# Nanobody design against an HPr family phosphocarrier protein

Target, an HPr family phosphocarrier protein from Cystobacterineae: MSSESAESEFTILNQLGLHARAAAQLVQLANRCKCDVTLKTDSDDSESVNGKSIMGVLMLAAAQGQVLTVSAVGPGAADCVREIGELIANRFGEAQ

Starting nanobody, numbered sequentially along the chain: QVQLQESGGGLVQAGGSLRLSCAASGRTSSIVEMGWFRQAPGKEREFVATILGDDDSTYYTDSVKGRFTISRDNAKNTVYLQMNSLKPDDTAVYYCAAVLEYYDSDGNLDFEQYWGQGTQVTVSS

Predicted starting complex, target first:
């Protein structure tokens, strides 16, 4: 059993936030990771969602300026969190 | 391109059980995730449970963990939601949802979400 874990917070930068296209990119990246991936936002009592689930990620409805906590447990957890952070920092490839 | 048919809703006493079913038809080979949402009167639709198509991994919202179980018939595109220890707060219209994958004209992977008509679950005290 891997003991690797990682967690970081990233601010949503793109104007449309975690909408369908951005969510697809995040889920594709998370599914390439061997680790478990969970996400939650800083709003309300939001519950954690499975980062590998499209339904879960869309449910977050994370908007521009919200903080997304990305947690991973298992093989490659640190790399997975870093890569997700890079995707967020790059605005999911969107011009805005 | 996919139709979803829910069944199994109804009226039940608190503490009771119900089993919901959702059968998918159409282009079911593209389904990568199926799950359940619910909407109570005056509230927004909320996530309940999902099952991933490739490894049957499941995920539940916290309020139903330990009481609800999602499962799937591997040979068919039918998902079930076993709801035990029902509470009045579980009263809602339950919607089946499916996520289909496709490649757009640029070759990028994308997803489309489909919804069923909903089935009413009413839990009386």

All structures and effects described here were computed, and none came from a binding measurement.

## Contacts with the target's R21 and S48–N50 loop

Step 1 made A98G and N108S in CDR3 of the starting nanobody, the initial template. A98 had grazed target M55, and N108 target R21. Under these mutations, predicted affinity barely moved, and the template stayed. S108 hydrogen-bonded to R21 and binder D106 gained a salt bridge to it, so extra polar contacts at this arginine seemed to be worth little.

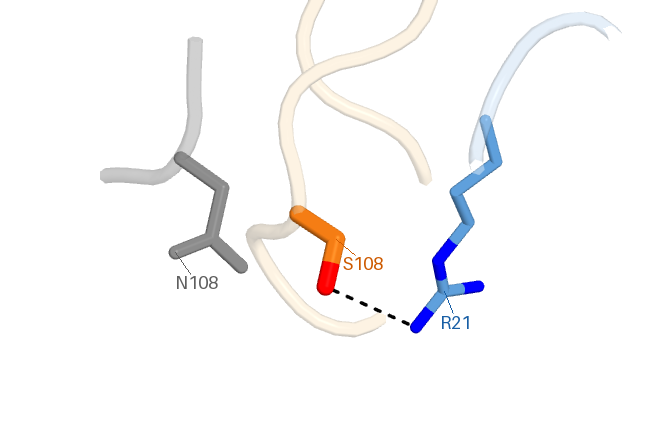
N108S beside target R21, with the old side chain gray, the new one orange and target residues blue. The close-ups each come from a single predicted structure, whose polar contacts are dashed; the text counts only contacts that most of the models share.

Step 2 combined E33T, Y59K and L109Q. E33 (CDR1) had hydrogen-bonded to target S53 and the I54 and M55 backbone, Y59 (CDR2) to the target's S48 and V49 backbone, and L109 (CDR3) had rested on target Q28. By the model's reckoning, the variant was a far weaker binder than the template, and it was dropped. It could not be docked reliably. Threonine may have been too short to replace the glutamate's bonds, though any of the mutations could have contributed.

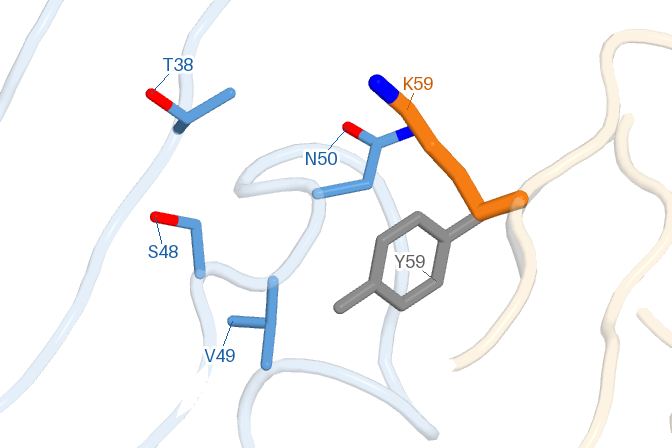
Y59K, laid onto the template's pose, with target T38, S48, V49 and N50.

Step 3 tried Y59R, L109E and F111Y. Y59 had lain along target V49 and N50, L109 against target Q28, and F111 (CDR3) against target A24 and I54. Our model estimated that the set diminished binding, so it was not kept. Its placement was uncertain, perhaps because every change added polarity where side chains had been packing.

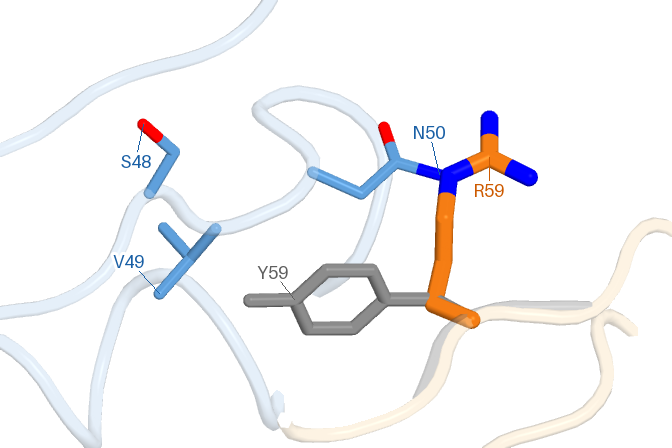
Y59R, overlaid on the template's pose, with target S48, V49 and N50.

Step 4 tested Y59R alone, replacing the ring that lay on the target's S48–N50 loop. Under Y59R, predicted affinity moved downward, and the template was retained. No dependable pose emerged. This mutation was therefore harmful by itself in the model, probably because a flexible, charged chain could not cover the loop as a flat ring did.

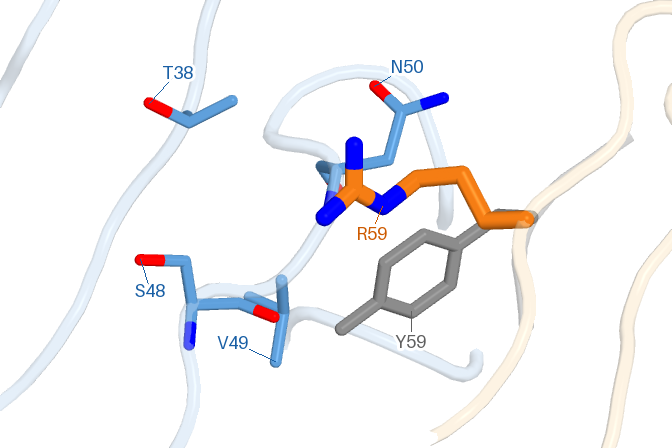
Y59R, superimposed on the template's pose, near target T38, S48, V49 and N50.

## CDR3 and the target's helices

Step 5 made V99L in CDR3, where valine had packed against target I54 and M55. By the model's reckoning, this variant bound more weakly than the template and was set aside. The model could not settle on a binding mode. Both residues are hydrophobic, so shape was the likely issue: leucine branches one carbon farther from the backbone.

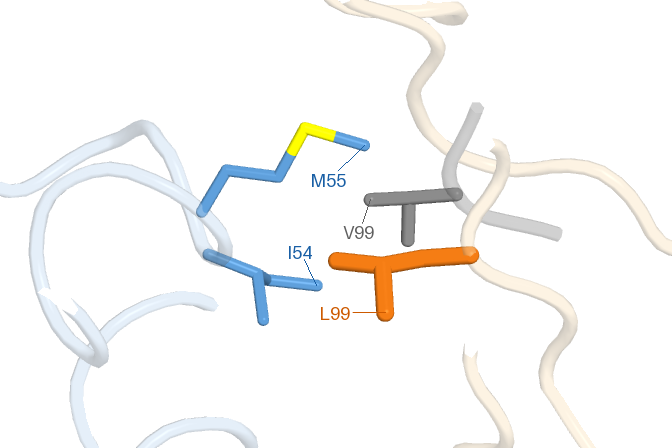
V99L next to target I54 and M55.

Step 6 introduced D110S, F111K and Q113K in CDR3. D110 had brushed target R21, F111 had covered target A24 and I54, and Q113 had just reached target M55 and L58. Our model estimated that these greatly diminished binding, and they were discarded. With no trustworthy structure, a plausible explanation was the cost of burying lysine charges against a nonpolar surface.

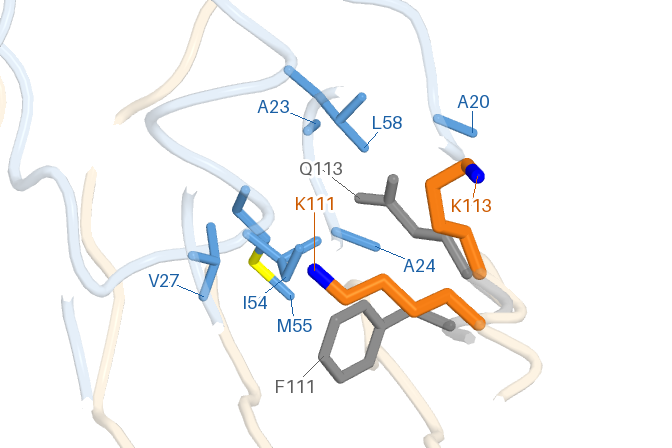
F111K and Q113K, laid onto the template's pose, facing target residues including A24, I54, M55 and L58.

Step 7 joined A97L, D110S and F111W. A97 (CDR3) had sat against target M55, D110 near target R21, and F111 on target A24 and I54. Under this combination, computed affinity fell, and the template stood. The complex was poorly defined. Leucine and tryptophan preserved hydrophobic character but may have been too bulky.

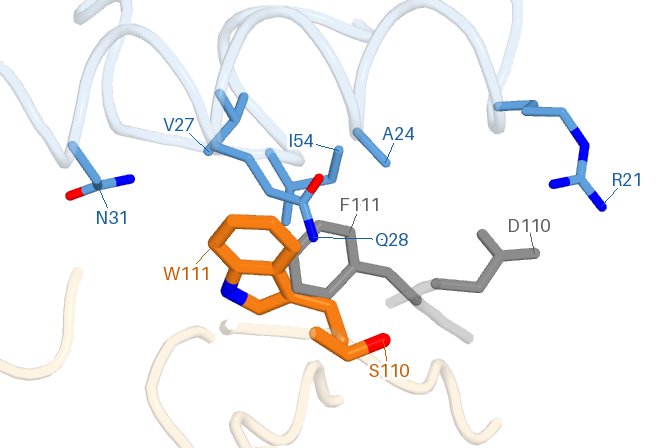
F111W and D110S with nearby target residues including R21, A24, Q28 and I54.

Step 8 made T50N, A97I and V99A. T50 (CDR2) had lightly contacted target S53 and M55, A97 had met M55, and V99 both I54 and M55. The model rated the variant a weaker binder than the template, and it went no further. Its pose was unresolved; shifting bulk from position 99 to 97 may have spoiled the fit around the methionine.

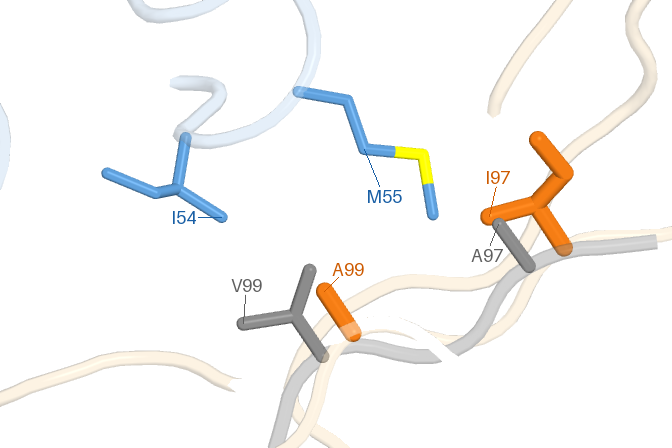
V99A and A97I beside target I54 and M55.

Step 9 made L109Y alone, at a leucine that had leaned on target Q28. Our model estimated that L109Y boosted binding, and it became the template. The tyrosine spanned target A24 and Q28, while binder F111 additionally reached target A20 and L58. Binder D104 lost its salt bridge to target R21, suggesting that broader packing on the helices mattered more than that charge pair.

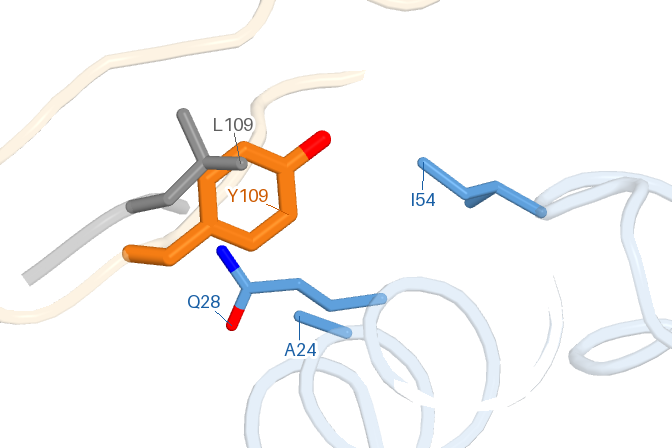
L109Y with target A24, Q28 and I54.

Step 10 applied Y109P, D110I and F111L. Y109 had covered target A24 and Q28, D110 had skimmed target A20, R21 and A24, and F111 had nestled among target A20, A23, A24, I54 and L58. Under these mutations, modelled affinity dropped sharply, so none was kept. No credible pose was found. Both rings were gone, and proline may also have distorted CDR3.

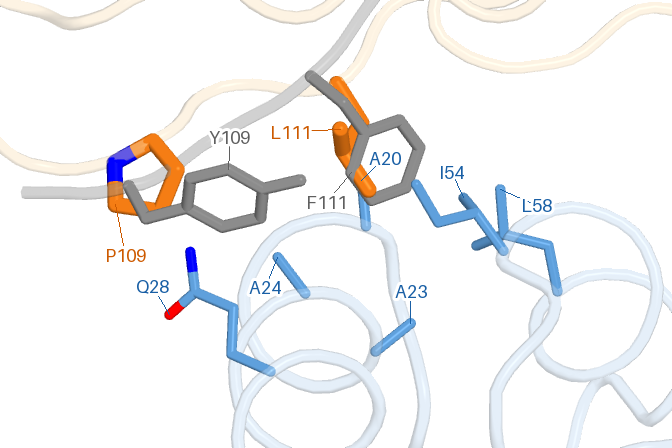
F111L and Y109P with target A20, A23, A24, Q28, I54 and L58.

Step 11 paired V99I with Q113M. V99 had touched target I54 and M55, and Q113 the fringes of target M55 and L58. By the model's reckoning, this was a stronger binder than the template, which it replaced. I99 held the same partners, M113 grazed M55, and binder Y103 gained a hydrogen bond to target Q28. Isoleucine adds a carbon while keeping valine's branching near the backbone, which may explain its contrast with leucine, although the benefit could have come from M113.

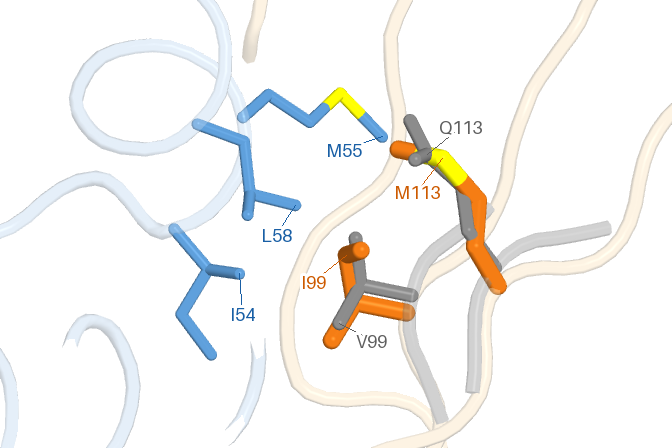
V99I and Q113M near target I54, M55 and L58.

Step 12 made D54S, Y102F and F111Y. Binder D54 (CDR2) and Y102 (CDR3) had no stable contacts, whereas F111 had lain on target A20, A24, I54 and L58. Our model estimated that binding weakened, and the template was unchanged. Y111 packed only on A24 and I54, binder Y109 lost A24, and Y103 lost its bond to target Q28. The added hydroxyl probably suited this nonpolar patch poorly, though it was not tested alone.

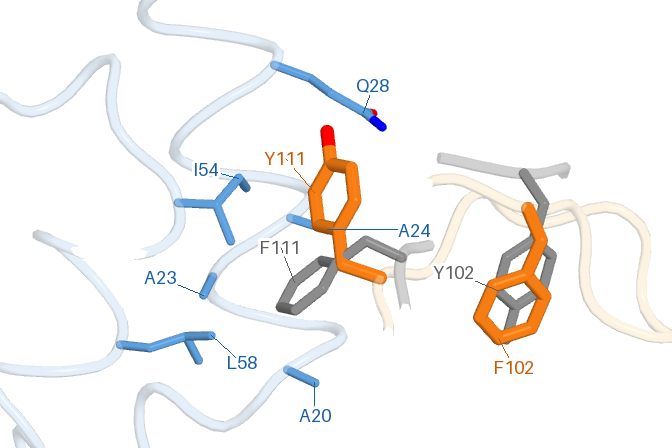
F111Y and Y102F, with target A20, A23, A24, Q28, I54 and L58.

## The periphery, CDR2 and the surroundings of target M55

Step 13 introduced S30N (CDR1), G53L (CDR2) and E112T (CDR3), all at positions without persistent target contact. Under these mutations, predicted affinity moved upward, and all were carried into the template. The new residues made no lasting contact either, so contacts did not explain the gain.

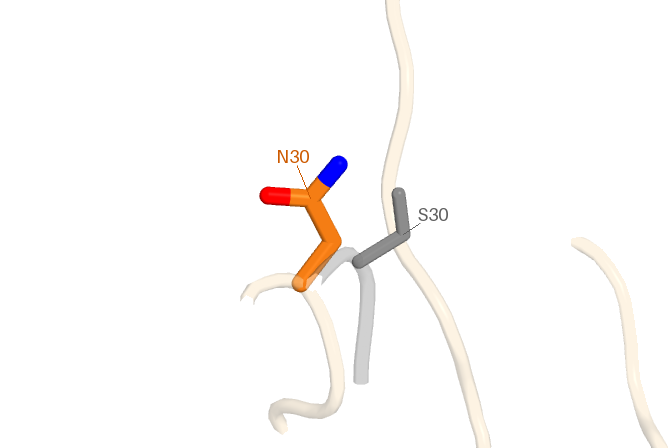
S30N, with no target residue close enough to draw.

Step 14 made T50S and Y102F. T50 had been at the edge of target S53 and M55, and Y102 had no steady partner. By the model's reckoning, the variant bound about as well as the template, which remained in place. Contacts at both positions were unchanged, consistent with conservative changes at lightly engaged sites.

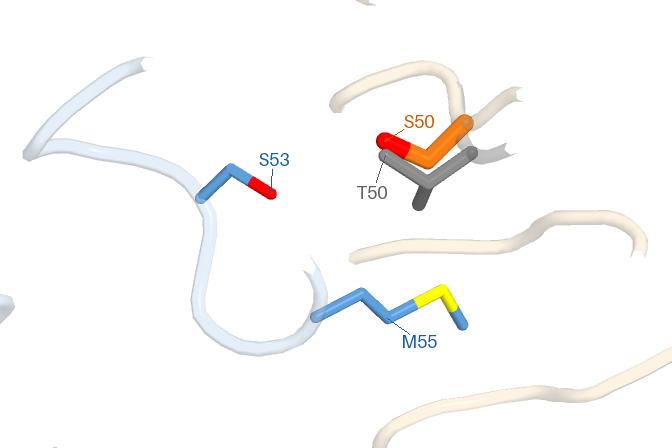
T50S beside target S53 and M55.

Step 15 tried Y59L, Y103R and N108R. In this template Y59 had hydrogen-bonded to target E47 and packed against target V49, while Y103 and N108 had brushed target Q28 and R21, respectively. Our model estimated a large loss of binding, and the set was rejected. L59 kept V49 but not the hydrogen bond, R103 had no stable partner, and R108 sat close to R21. Charge repulsion and the missing ring at 59 were both plausible causes.

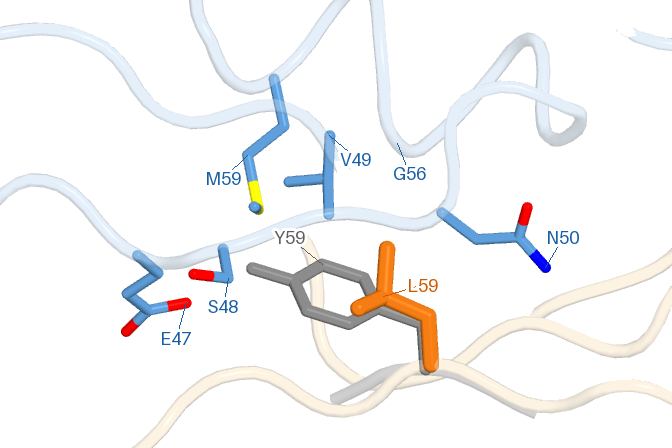
Y59L with target E47, S48, V49, N50, G56 and M59.

Step 16 combined G35L and F111W. Binder G35 (CDR1) had just touched target M55, and F111 had filled the patch of target A20, A24, I54 and L58. Under this pair, expected affinity fell steeply, leaving the template as it was. The binder could not be placed with confidence. Leucine may have crowded M55, and tryptophan may have overfilled the patch.

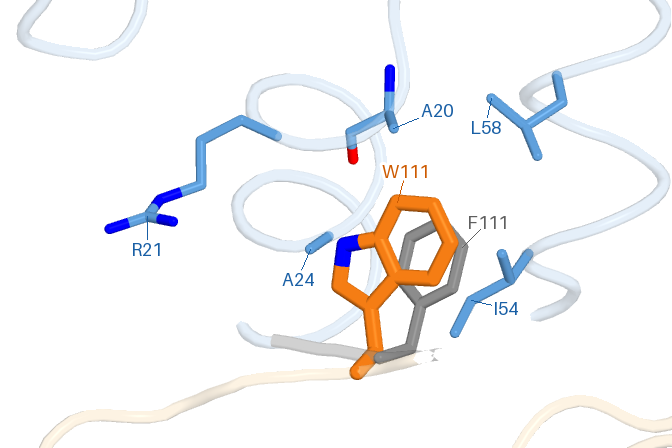
F111W, laid onto the template's pose, with target A20, R21, A24, I54 and L58.

Step 17 made Y59W, L100Q and Y102F. Y59 had engaged target E47 and V49; L100 and Y102, both in CDR3, had no regular contacts. The model judged the variant a stronger binder, and it became the template. W59 lay across target S48, V49 and N50 and hydrogen-bonded to the S48 backbone, although binder F47 lost its packing on target M55. Q100 and F102 stayed clear of the target. The broad indole, with its hydrogen-bond donor, was the likeliest contributor but was never isolated.

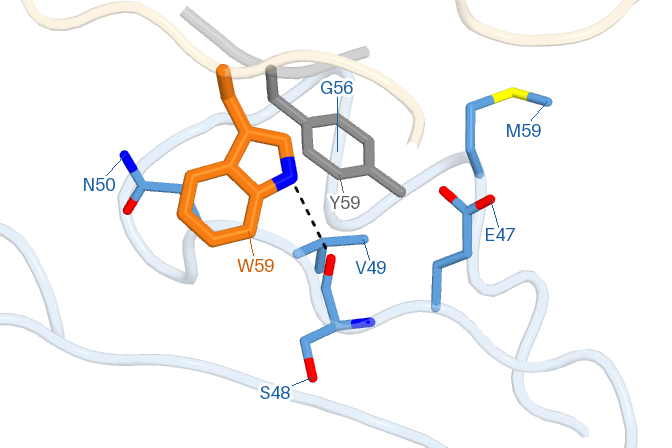
Y59W with target E47, S48, V49, N50, G56 and M59.

Step 18 applied E33I, F111E and M113F. E33 had bonded to target S53 and the I54 backbone, F111 had occupied the target's A20, A24, I54 and L58 patch, and M113 had rested on target M55. Our model estimated that these severely diminished binding, and they were not adopted. The pose was indeterminate. Isoleucine could not supply the glutamate's hydrogen bonds, and E111 would have put charge on a nonpolar surface.

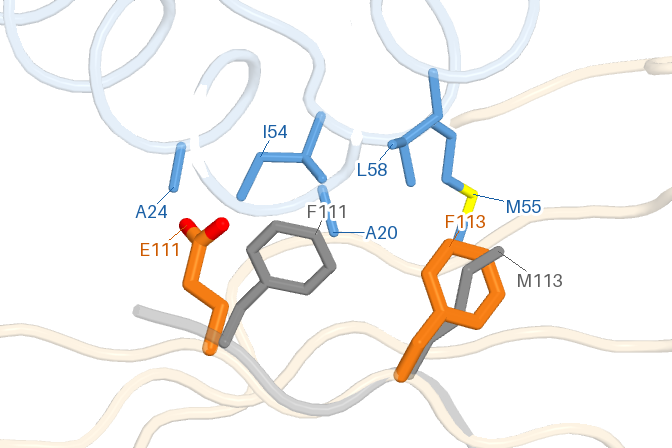
F111E and M113F, overlaid on the template's pose, with target A20, A24, I54, M55 and L58.

Step 19 made A97Y, Y109F and F111A. A97 had grazed target M55, Y109 had covered target A24 and Q28, and F111 had sat in its nonpolar patch. Under these mutations, predicted affinity declined, and the template held. Y97 packed against M55, and F109 added packing and a backbone hydrogen bond with target Q25. However, A111 scarcely reached the patch, binder W59 lost target S48, and binder E33 lost its packing on M55. The new contacts apparently could not offset these losses.

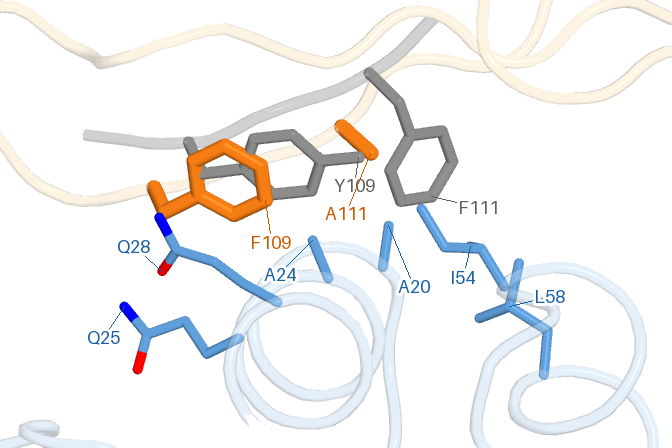
Y109F and F111A with target A20, A24, Q25, Q28, I54 and L58.

## What the target wants from a binder

The best design came from step 17 and carried S30N, G53L, Y59W, V99I, L100Q, Y102F, L109Y, E112T and Q113M. It was predicted to bind far better than the start, with a confidently modelled interface.

Final sequence: QVQLQESGGGLVQAGGSLRLSCAASGRTSNIVEMGWFRQAPGKEREFVATILLDDDSTWYTDSVKGRFTISRDNAKNTVYLQMNSLKPDDTAVYYCAAIQEFYDSDGNYDFTMYWGQGTQVTVSS

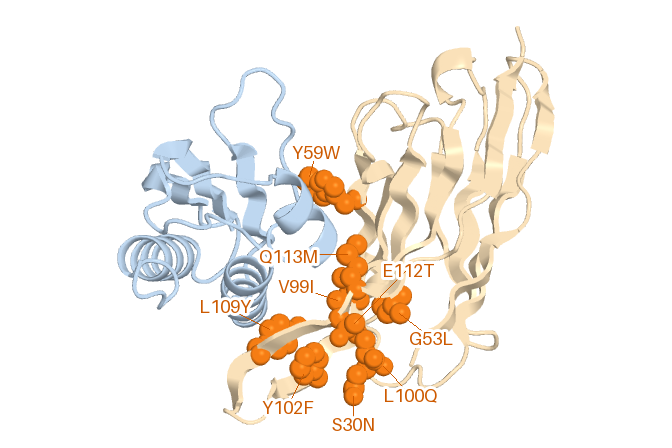
The final complex, with the target pale blue, the binder pale orange and side chains that differ from the start as orange spheres.

The predictions favored close nonpolar packing on the target's helices. Binder F111 covered target A20, A24, I54 and L58; every variant replacing it fared worse, though each carried other mutations. Tyrosine at 109, spanning target A24 and Q28, was the only gain traced to a single mutation. Around target I54 and M55, the favored arrangement was a β-branched hydrophobic residue at 99, with methionine at 113 and small residues at 35 and 97. Framework F37 and F47 covered target M59.

On the target's loop, the predictions favored a hydrogen-bonding aromatic at binder position 59, with tryptophan in the best design. Binder E33 bonded to target S53 and the I54 backbone, and binder T61 to target E47.

The predictions argued against arginine at 59 and leucine at 99 and, less directly, against charge at 111, removing E33 and placing positive charge beside target R21. Extra polar contacts with R21 brought no evident predicted benefit.